Substitutions in a minibinder against a Flavobacteriaceae histidine kinase

The target was a histidine kinase from Flavobacteriaceae, possibly a single domain of it.

Target sequence: MFSIFQELTTNTLKYAKANTIDIQLDVLNECLFFVYEDDGIGFDLSMITLGIGLTNIKNRVENYNGILHIDSKPNRGTNINIEIPLKA

Starting binder sequence: RPTLSAGMRIRFDDNGRPESVDVDVDKLRRLVTERARRAFQRFVDRVRRIGRVVRAEVIDGPEVVTFLLDADVSDDSLPSVIASFFRFVGVANN

Folding the sequences together gives this model.
Amino acid sequence: MFSIFQELTTNTLKYAKANTIDIQLDVLNECLFFVYEDDGIGFDLSMITLGIGLTNIKNRVENYNGILHIDSKPNRGTNINIEIPLKA
Amino acid sequence: RPTLSAGMRIRFDDNGRPESVDVDVDKLRRLVTERARRAFQRFVDRVRRIGRVVRAEVIDGPEVVTFLLDADVSDDSLPSVIASFFRFVGVANN
Repeated sequence: MFSIFQELTTNTLKYAKANTIDIQLDVLNECLFFVYEDDGIGFDLSMITLGIGLTNIKNRVENYNGILHIDSKPNRGTNINIEIPLKA
Repeated sequence: RPTLSAGMRIRFDDNGRPESVDVDVDKLRRLVTERARRAFQRFVDRVRRIGRVVRAEVIDGPEVVTFLLDADVSDDSLPSVIASFFRFVGVANN
């Protein structure tokens, strides 16, 4: 599970050319929230959003019944949010 | 049930090289398990191999451990820091 966040972070930052990258991980109400944010060059979601291994990451998140959400635009940085339910 | 909150900020210099890593560890002070504390220490030790610890601040709130990275450190070292952070978080969550 946490290897998903590691791979996503490492691959995205290589593309970002960012000044700052922020990662936050919270567990609340039996749900895990992961947020990645950078102030880098971003990318166009309509053209190449899956070129950095996002298809593989999305499938792995879905195997945990999670949701992957990406917000990126050229020169507007990148925000990635993952929510994964945790069961006792 | 455990509540976890952990953050990491990576700053880059004007040449795109990693300059500093800040880790917010306030939630970690509530972790009483020896396993979680050892995992955090291993993470700190790995980052120290890349750079030096400049500051650990304990204010009425989050503890932030800041690492200044040596300009001569290989770019390949940053993936190792990231891997160590998520390995630590995985242990702390369990």

All structures and binding changes described here were computed predictions, not measurements.

Trial 1. The binder variant F85->N showed a large loss in predicted affinity. F85, on the binder's second helix, had only grazed target I23, yet with asparagine the model could not place the binder reliably. A large nonpolar side chain may have been needed to support the helix beside this hydrophobic spot. The starting binder remained the working design.

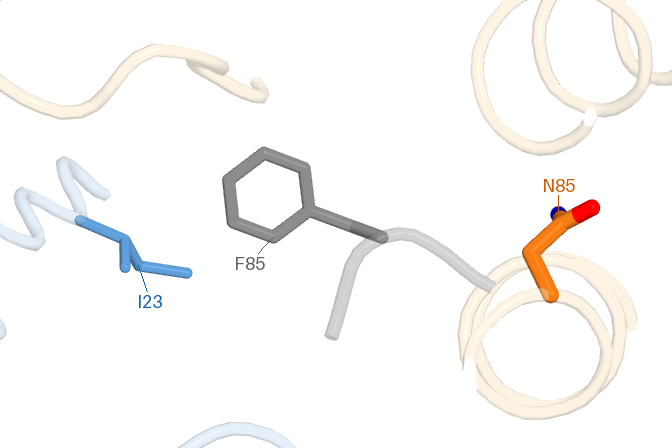
F85->N overlaid on the earlier pose near target I23, with the old side chain gray, the new one orange and target residues blue. The close-ups each come from a single predicted structure, whose polar contacts are dashed; the discussion ignores those that don't recur across predictions.

Trial 2. With I82->S and F85->W, modelled binding dropped sharply. I82 had rested against Q6 and T9 on the target's helix, and the binding pose again became uncertain. Serine removed hydrophobic bulk while tryptophan added it a turn away, but this trial could not separate their effects. Neither was kept.

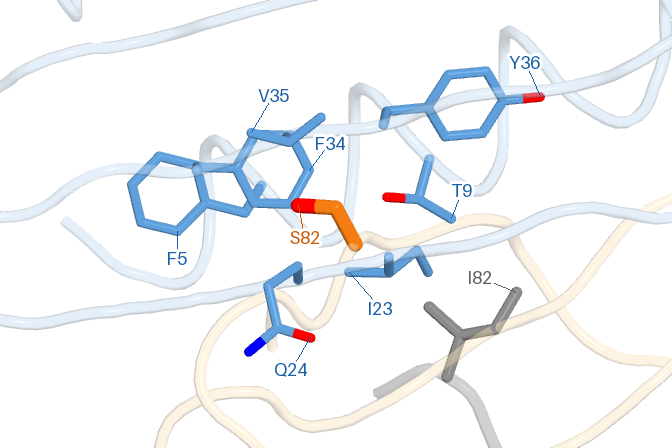
I82->S overlaid on the earlier pose, with target F5, T9, I23, Q24, F34, V35 and Y36.

Trial 3. Combining R1->S and G7->S gave a tighter predicted binder. Serine at the binder's N-terminus gave up a salt bridge to target E30. In the first strand, G7 had skimmed target I23 and Q24, whereas S7 lay against Q24. Serine also suits a strand better than flexible glycine, which may have helped, though neither substitution was tested alone. This became the working design.

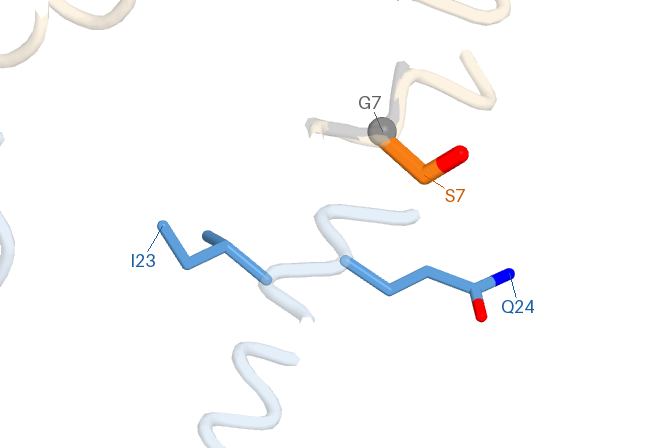
G7->S, with target I23 and Q24.

Trial 4. After G90->A, predicted binding held steady. The added methyl group, late in the second helix, turned a glancing contact with target F2 into a closer one. There was apparently room for it but little to gain, and G90 stayed.

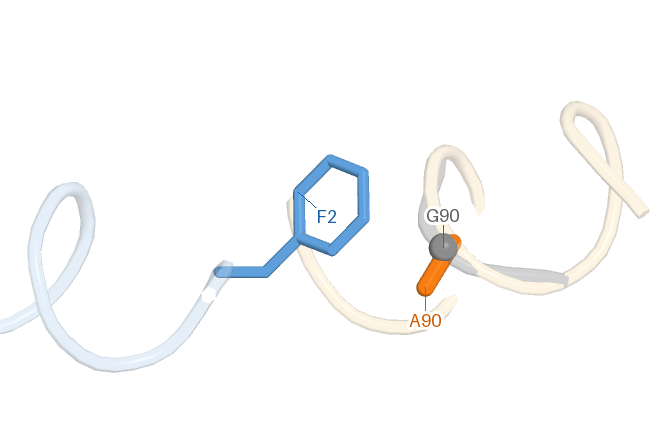
G90->A, with target F2.

Trial 5. The variant with P79->E and R87->D showed essentially no change in predicted affinity. Both positions lay in the second helix. E79 kept the proline's contact with target T10 and added a salt bridge to target K14, while position 87 made no lasting target contact with either charge. Exposed salt bridges often gain little over hydration, which could explain the result. The pair was set aside.

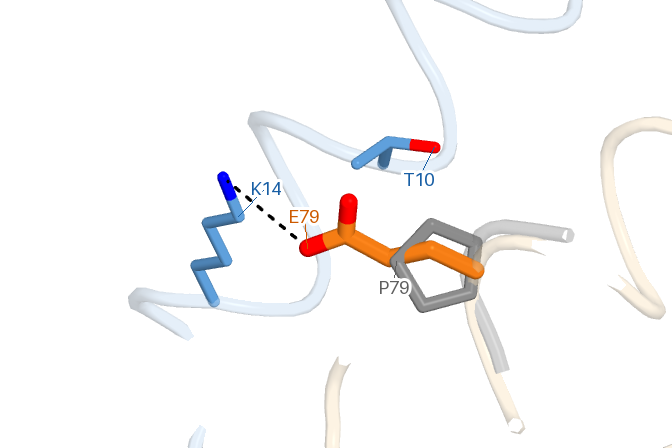
P79->E, with target T10 and K14.

Trial 6. R9->Y was tried, and modelled binding stayed about level. Tyrosine lay across T20 and D22 of the target's strand as arginine had, but lost the salt bridge to D22. Next door, binder I10 gained contact with target I21. Either the charge pair mattered little or the added contact made up for it. R9 was retained.

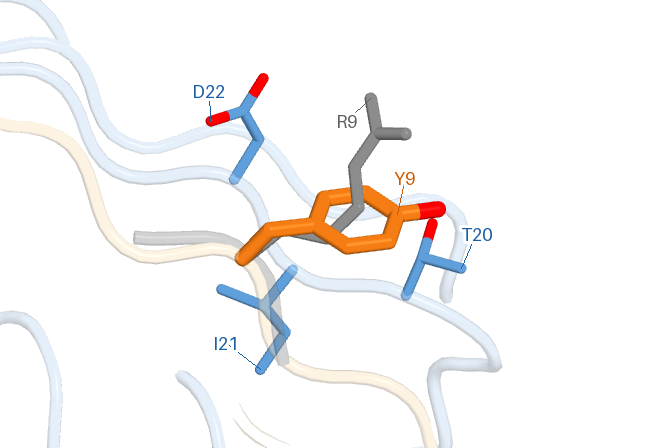
R9->Y, with target T20, I21 and D22.

Trial 7. Together, M8->I and L78->Y produced a looser predicted binder. I8 kept the strand's backbone hydrogen bonding to target I23 and added side-chain contact with it. On the second helix, Y78 met target L13 as leucine had. These contacts did not explain the decline, and both substitutions were dropped.

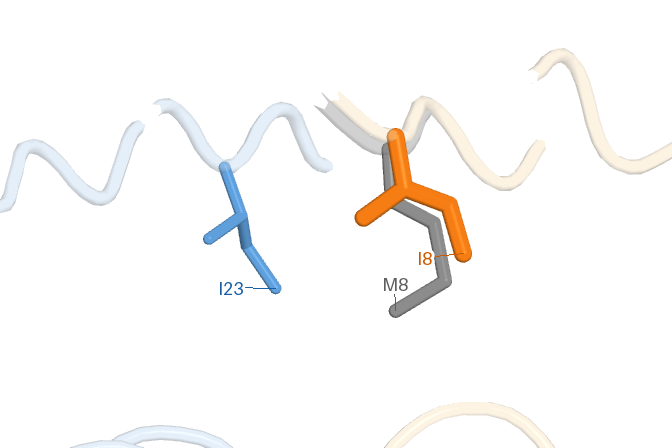
M8->I, with target I23.

Trial 8. With I82->F, predicted binding was about the same as for the working design. The ring left target Q6, kept T9 and reached T10, L13 and I23, while binder F12 also met target L13. The space between the target's helix and strand evidently accepted a larger hydrophobic group without rewarding it. I82 stayed.

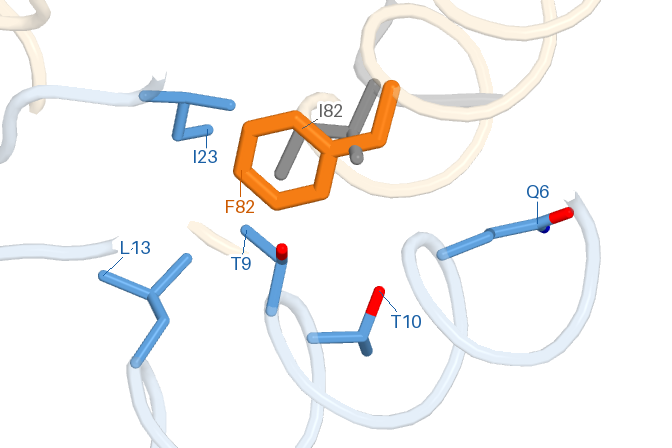
I82->F, with target Q6, T9, T10, L13 and I23.

Trial 9. The variant carrying D75->E and V89->L showed a gain in predicted affinity. In a binder loop, E75 reached target L13, where the shorter aspartate had made no lasting contact. On the second helix, L89 touched target F2 and L25 as valine had, perhaps filling that hydrophobic patch better. Elsewhere, binder T3 gained backbone hydrogen bonding to target V27, and binder L4 and F85 settled against target L25 and I23, respectively. The credit could not be divided, and both substitutions entered the working design.

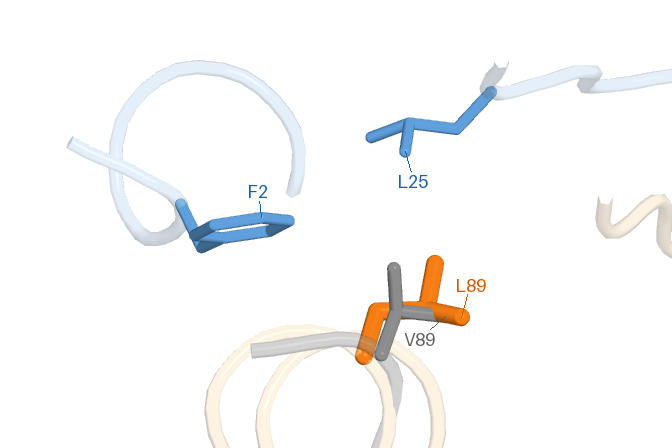
V89->L, with target F2 and L25.

Trial 10. When I10->T and I82->L were tried, modelled binding fell steeply. T10 of the binder preserved the backbone pairing with target I21 but placed a shorter, polar side chain there. L82 held target T9 and lost Q6, as did its neighbor A83 in losing its own Q6 contact. Binder L78 replaced E75 against target L13. Poorer hydrophobic fit at either substituted position was plausible, and neither change was kept.

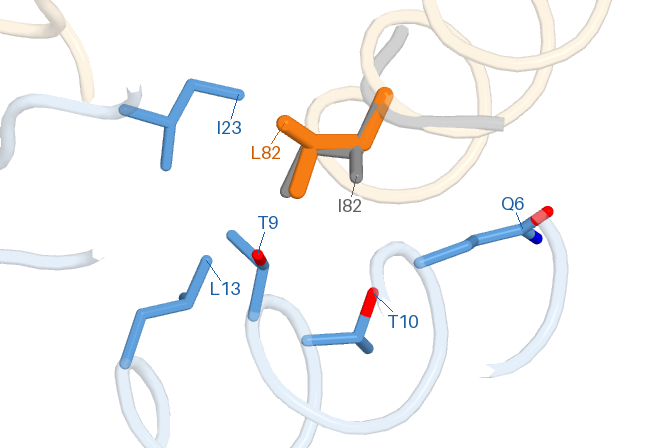
I82->L, with target Q6, T9, T10, L13 and I23.

Trial 11. I10->M with R11->G gave a binder predicted to hold about as tightly as the working design. M10 maintained the backbone pairing and added side-chain contact with target I21. R11 had only brushed target N19 and T20, and glycine still brushed N19. A long nonpolar residue seemed acceptable at position 10, though opposing effects could have cancelled. The pair was not adopted.

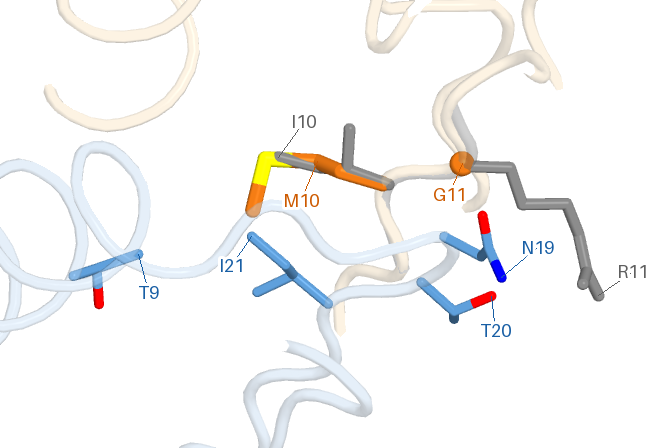
I10->M and R11->G, with target T9, N19, T20 and I21.

Trial 12. With F85->W alone, predicted binding held steady, although tryptophan made weaker contact with target I23 than phenylalanine now did. Set beside the asparagine result, this suggested that aromatic bulk mattered more than that particular contact. It also pointed to I82->S as the likelier cause of the loss in trial 2, although the working design had since changed. F85 stayed.

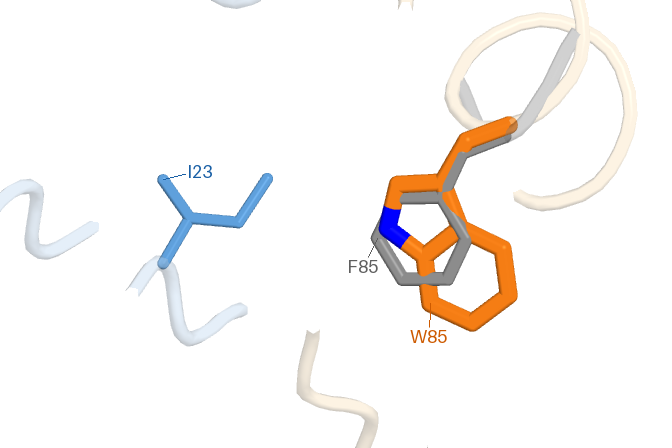
F85->W, with target I23.

Trial 13. The variant I10->V showed a loss in predicted affinity. Valine kept the backbone pairing with target I21 and even gained side-chain contact with it, while binder L78 again replaced E75 at target L13. The contacts offered no clear cause. Since valine and threonine both appeared in weaker variants and methionine did not, position 10 may have needed more nonpolar volume than valine supplied. I10 was retained.

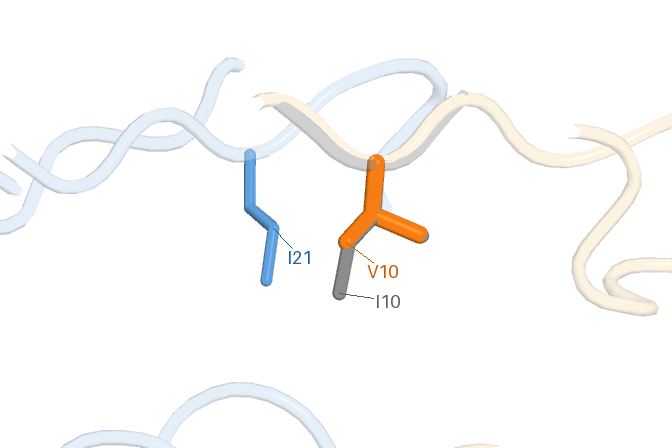
I10->V, with target I21.

Trial 14. T3->R was tried, and modelled binding rose. At the start of the first strand, arginine kept threonine's backbone hydrogen bonding to target V27 and formed no new salt bridge. Binder I10 gained contact with target I21, and binder L78 took over from E75 at target L13, while binder L4 and S7 eased away from target L25 and Q24. The gain belonged to this substitution, but the mixed shifts did not reveal why. It joined the working design.

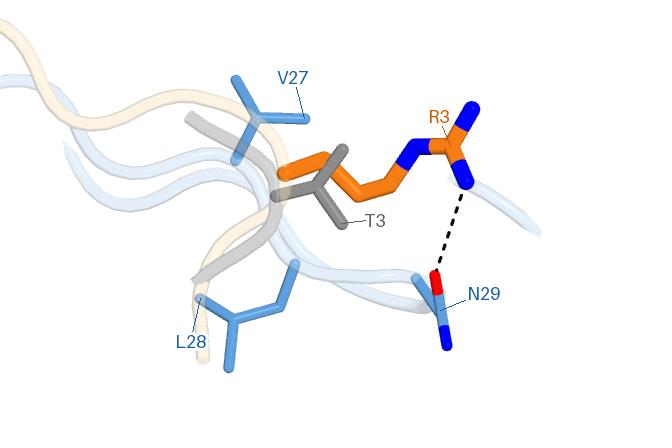
T3->R, with target V27, L28 and N29.

Trial 15. L4->I together with F86->L made a much looser predicted binder. L4 had been backbone-paired with target V27 and nestled against its side chain, whereas I4 only skimmed target L25 and V27. Binder R3 lost its hydrogen bonding to V27, and binder S5 and A6 lost theirs to target Q24, despite some new side-chain contacts along the strand. On the helix, L86 kept target F5 and Q6 and gained F2, but no longer reached F34. A frayed strand, the missing aromatic ring or both could have been responsible. Both substitutions were discarded.

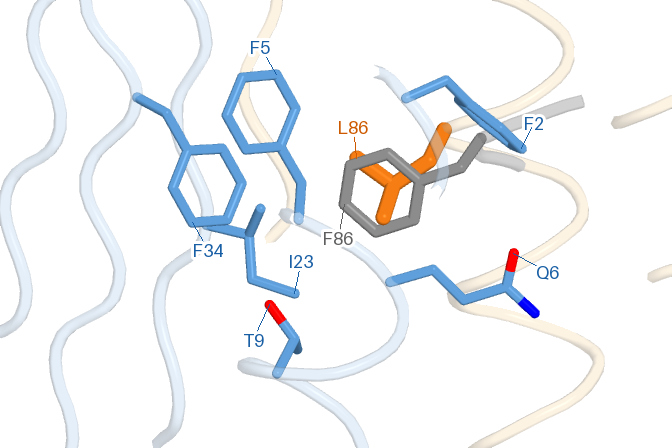
F86->L, with target F2, F5, Q6, T9, I23 and F34.

Trial 16. With R9->Q and F12->P, predicted binding deteriorated greatly. F12 had paired with the backbone of target N19 and leaned on N19 and I21, whereas P12 made no lasting target contact. The strand took up a different pose: Q9, without arginine's salt bridge to target D22, paired with target L25 and V27, and binder R3 moved from V27 to N19 and I21. Proline lacks the backbone NH used in strand pairing, making it the likelier cause, though it was not tested alone. Neither substitution was kept.

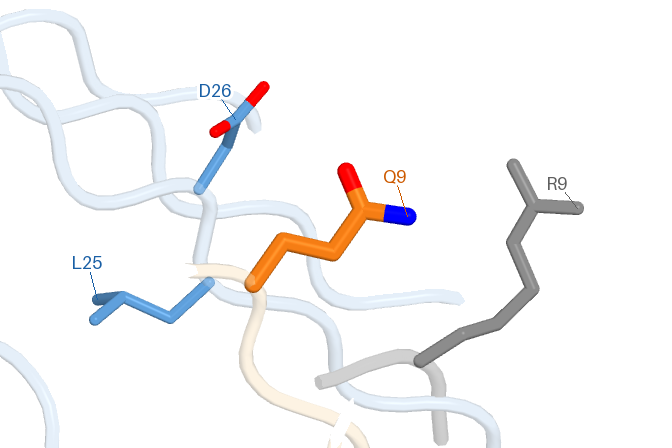
R9->Q, with the old binder overlaid on the new pose beside target L25 and D26.

The best design overall came from trial 14 and carried R1->S, T3->R, G7->S, D75->E and V89->L. It was predicted to bind far better than the starting binder, with a confidently modelled interface.

Final binder sequence: SPRLSASMRIRFDDNGRPESVDVDVDKLRRLVTERARRAFQRFVDRVRRIGRVVRAEVIDGPEVVTFLLDADVSEDSLPSVIASFFRFLGVANN

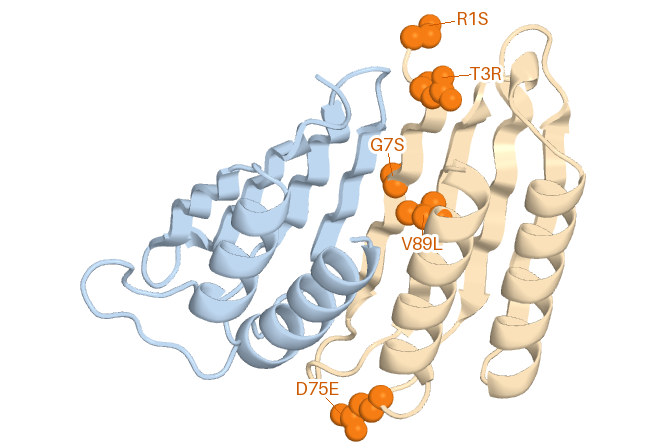
The final complex, with the target pale blue, the binder pale orange and side chains differing from the start as orange spheres.

The predictions favored a binder that paired a strand with the target's strand from N19 to V27. Binder R3, L4, A6, M8, I10 and F12 supplied the backbone hydrogen bonds, and the small polar S5 bonded to target Q24 and D26. Substantial nonpolar side chains suited positions 4, 8, 10 and 12, facing target V27, I23, I21 and N19. Arginine was favored over threonine at position 3, while position 9 accepted arginine or tyrosine over target T20 and D22.

The predictions also favored a hydrophobic helix face against the target's helix, with L78 at target L13, isoleucine or phenylalanine at position 82 over target T9, an aromatic residue at 85, F86 among target F5, Q6 and F34, and L89 and N93 beside target F2. They argued against asparagine at 85 and valine at 10 and, less directly because other substitutions came with them, against serine at 82, threonine at 10, proline at 12 and the pairing of I4 with L86. Salt bridges at the edges and extra contacts were not in themselves reliable routes to tighter predicted binding.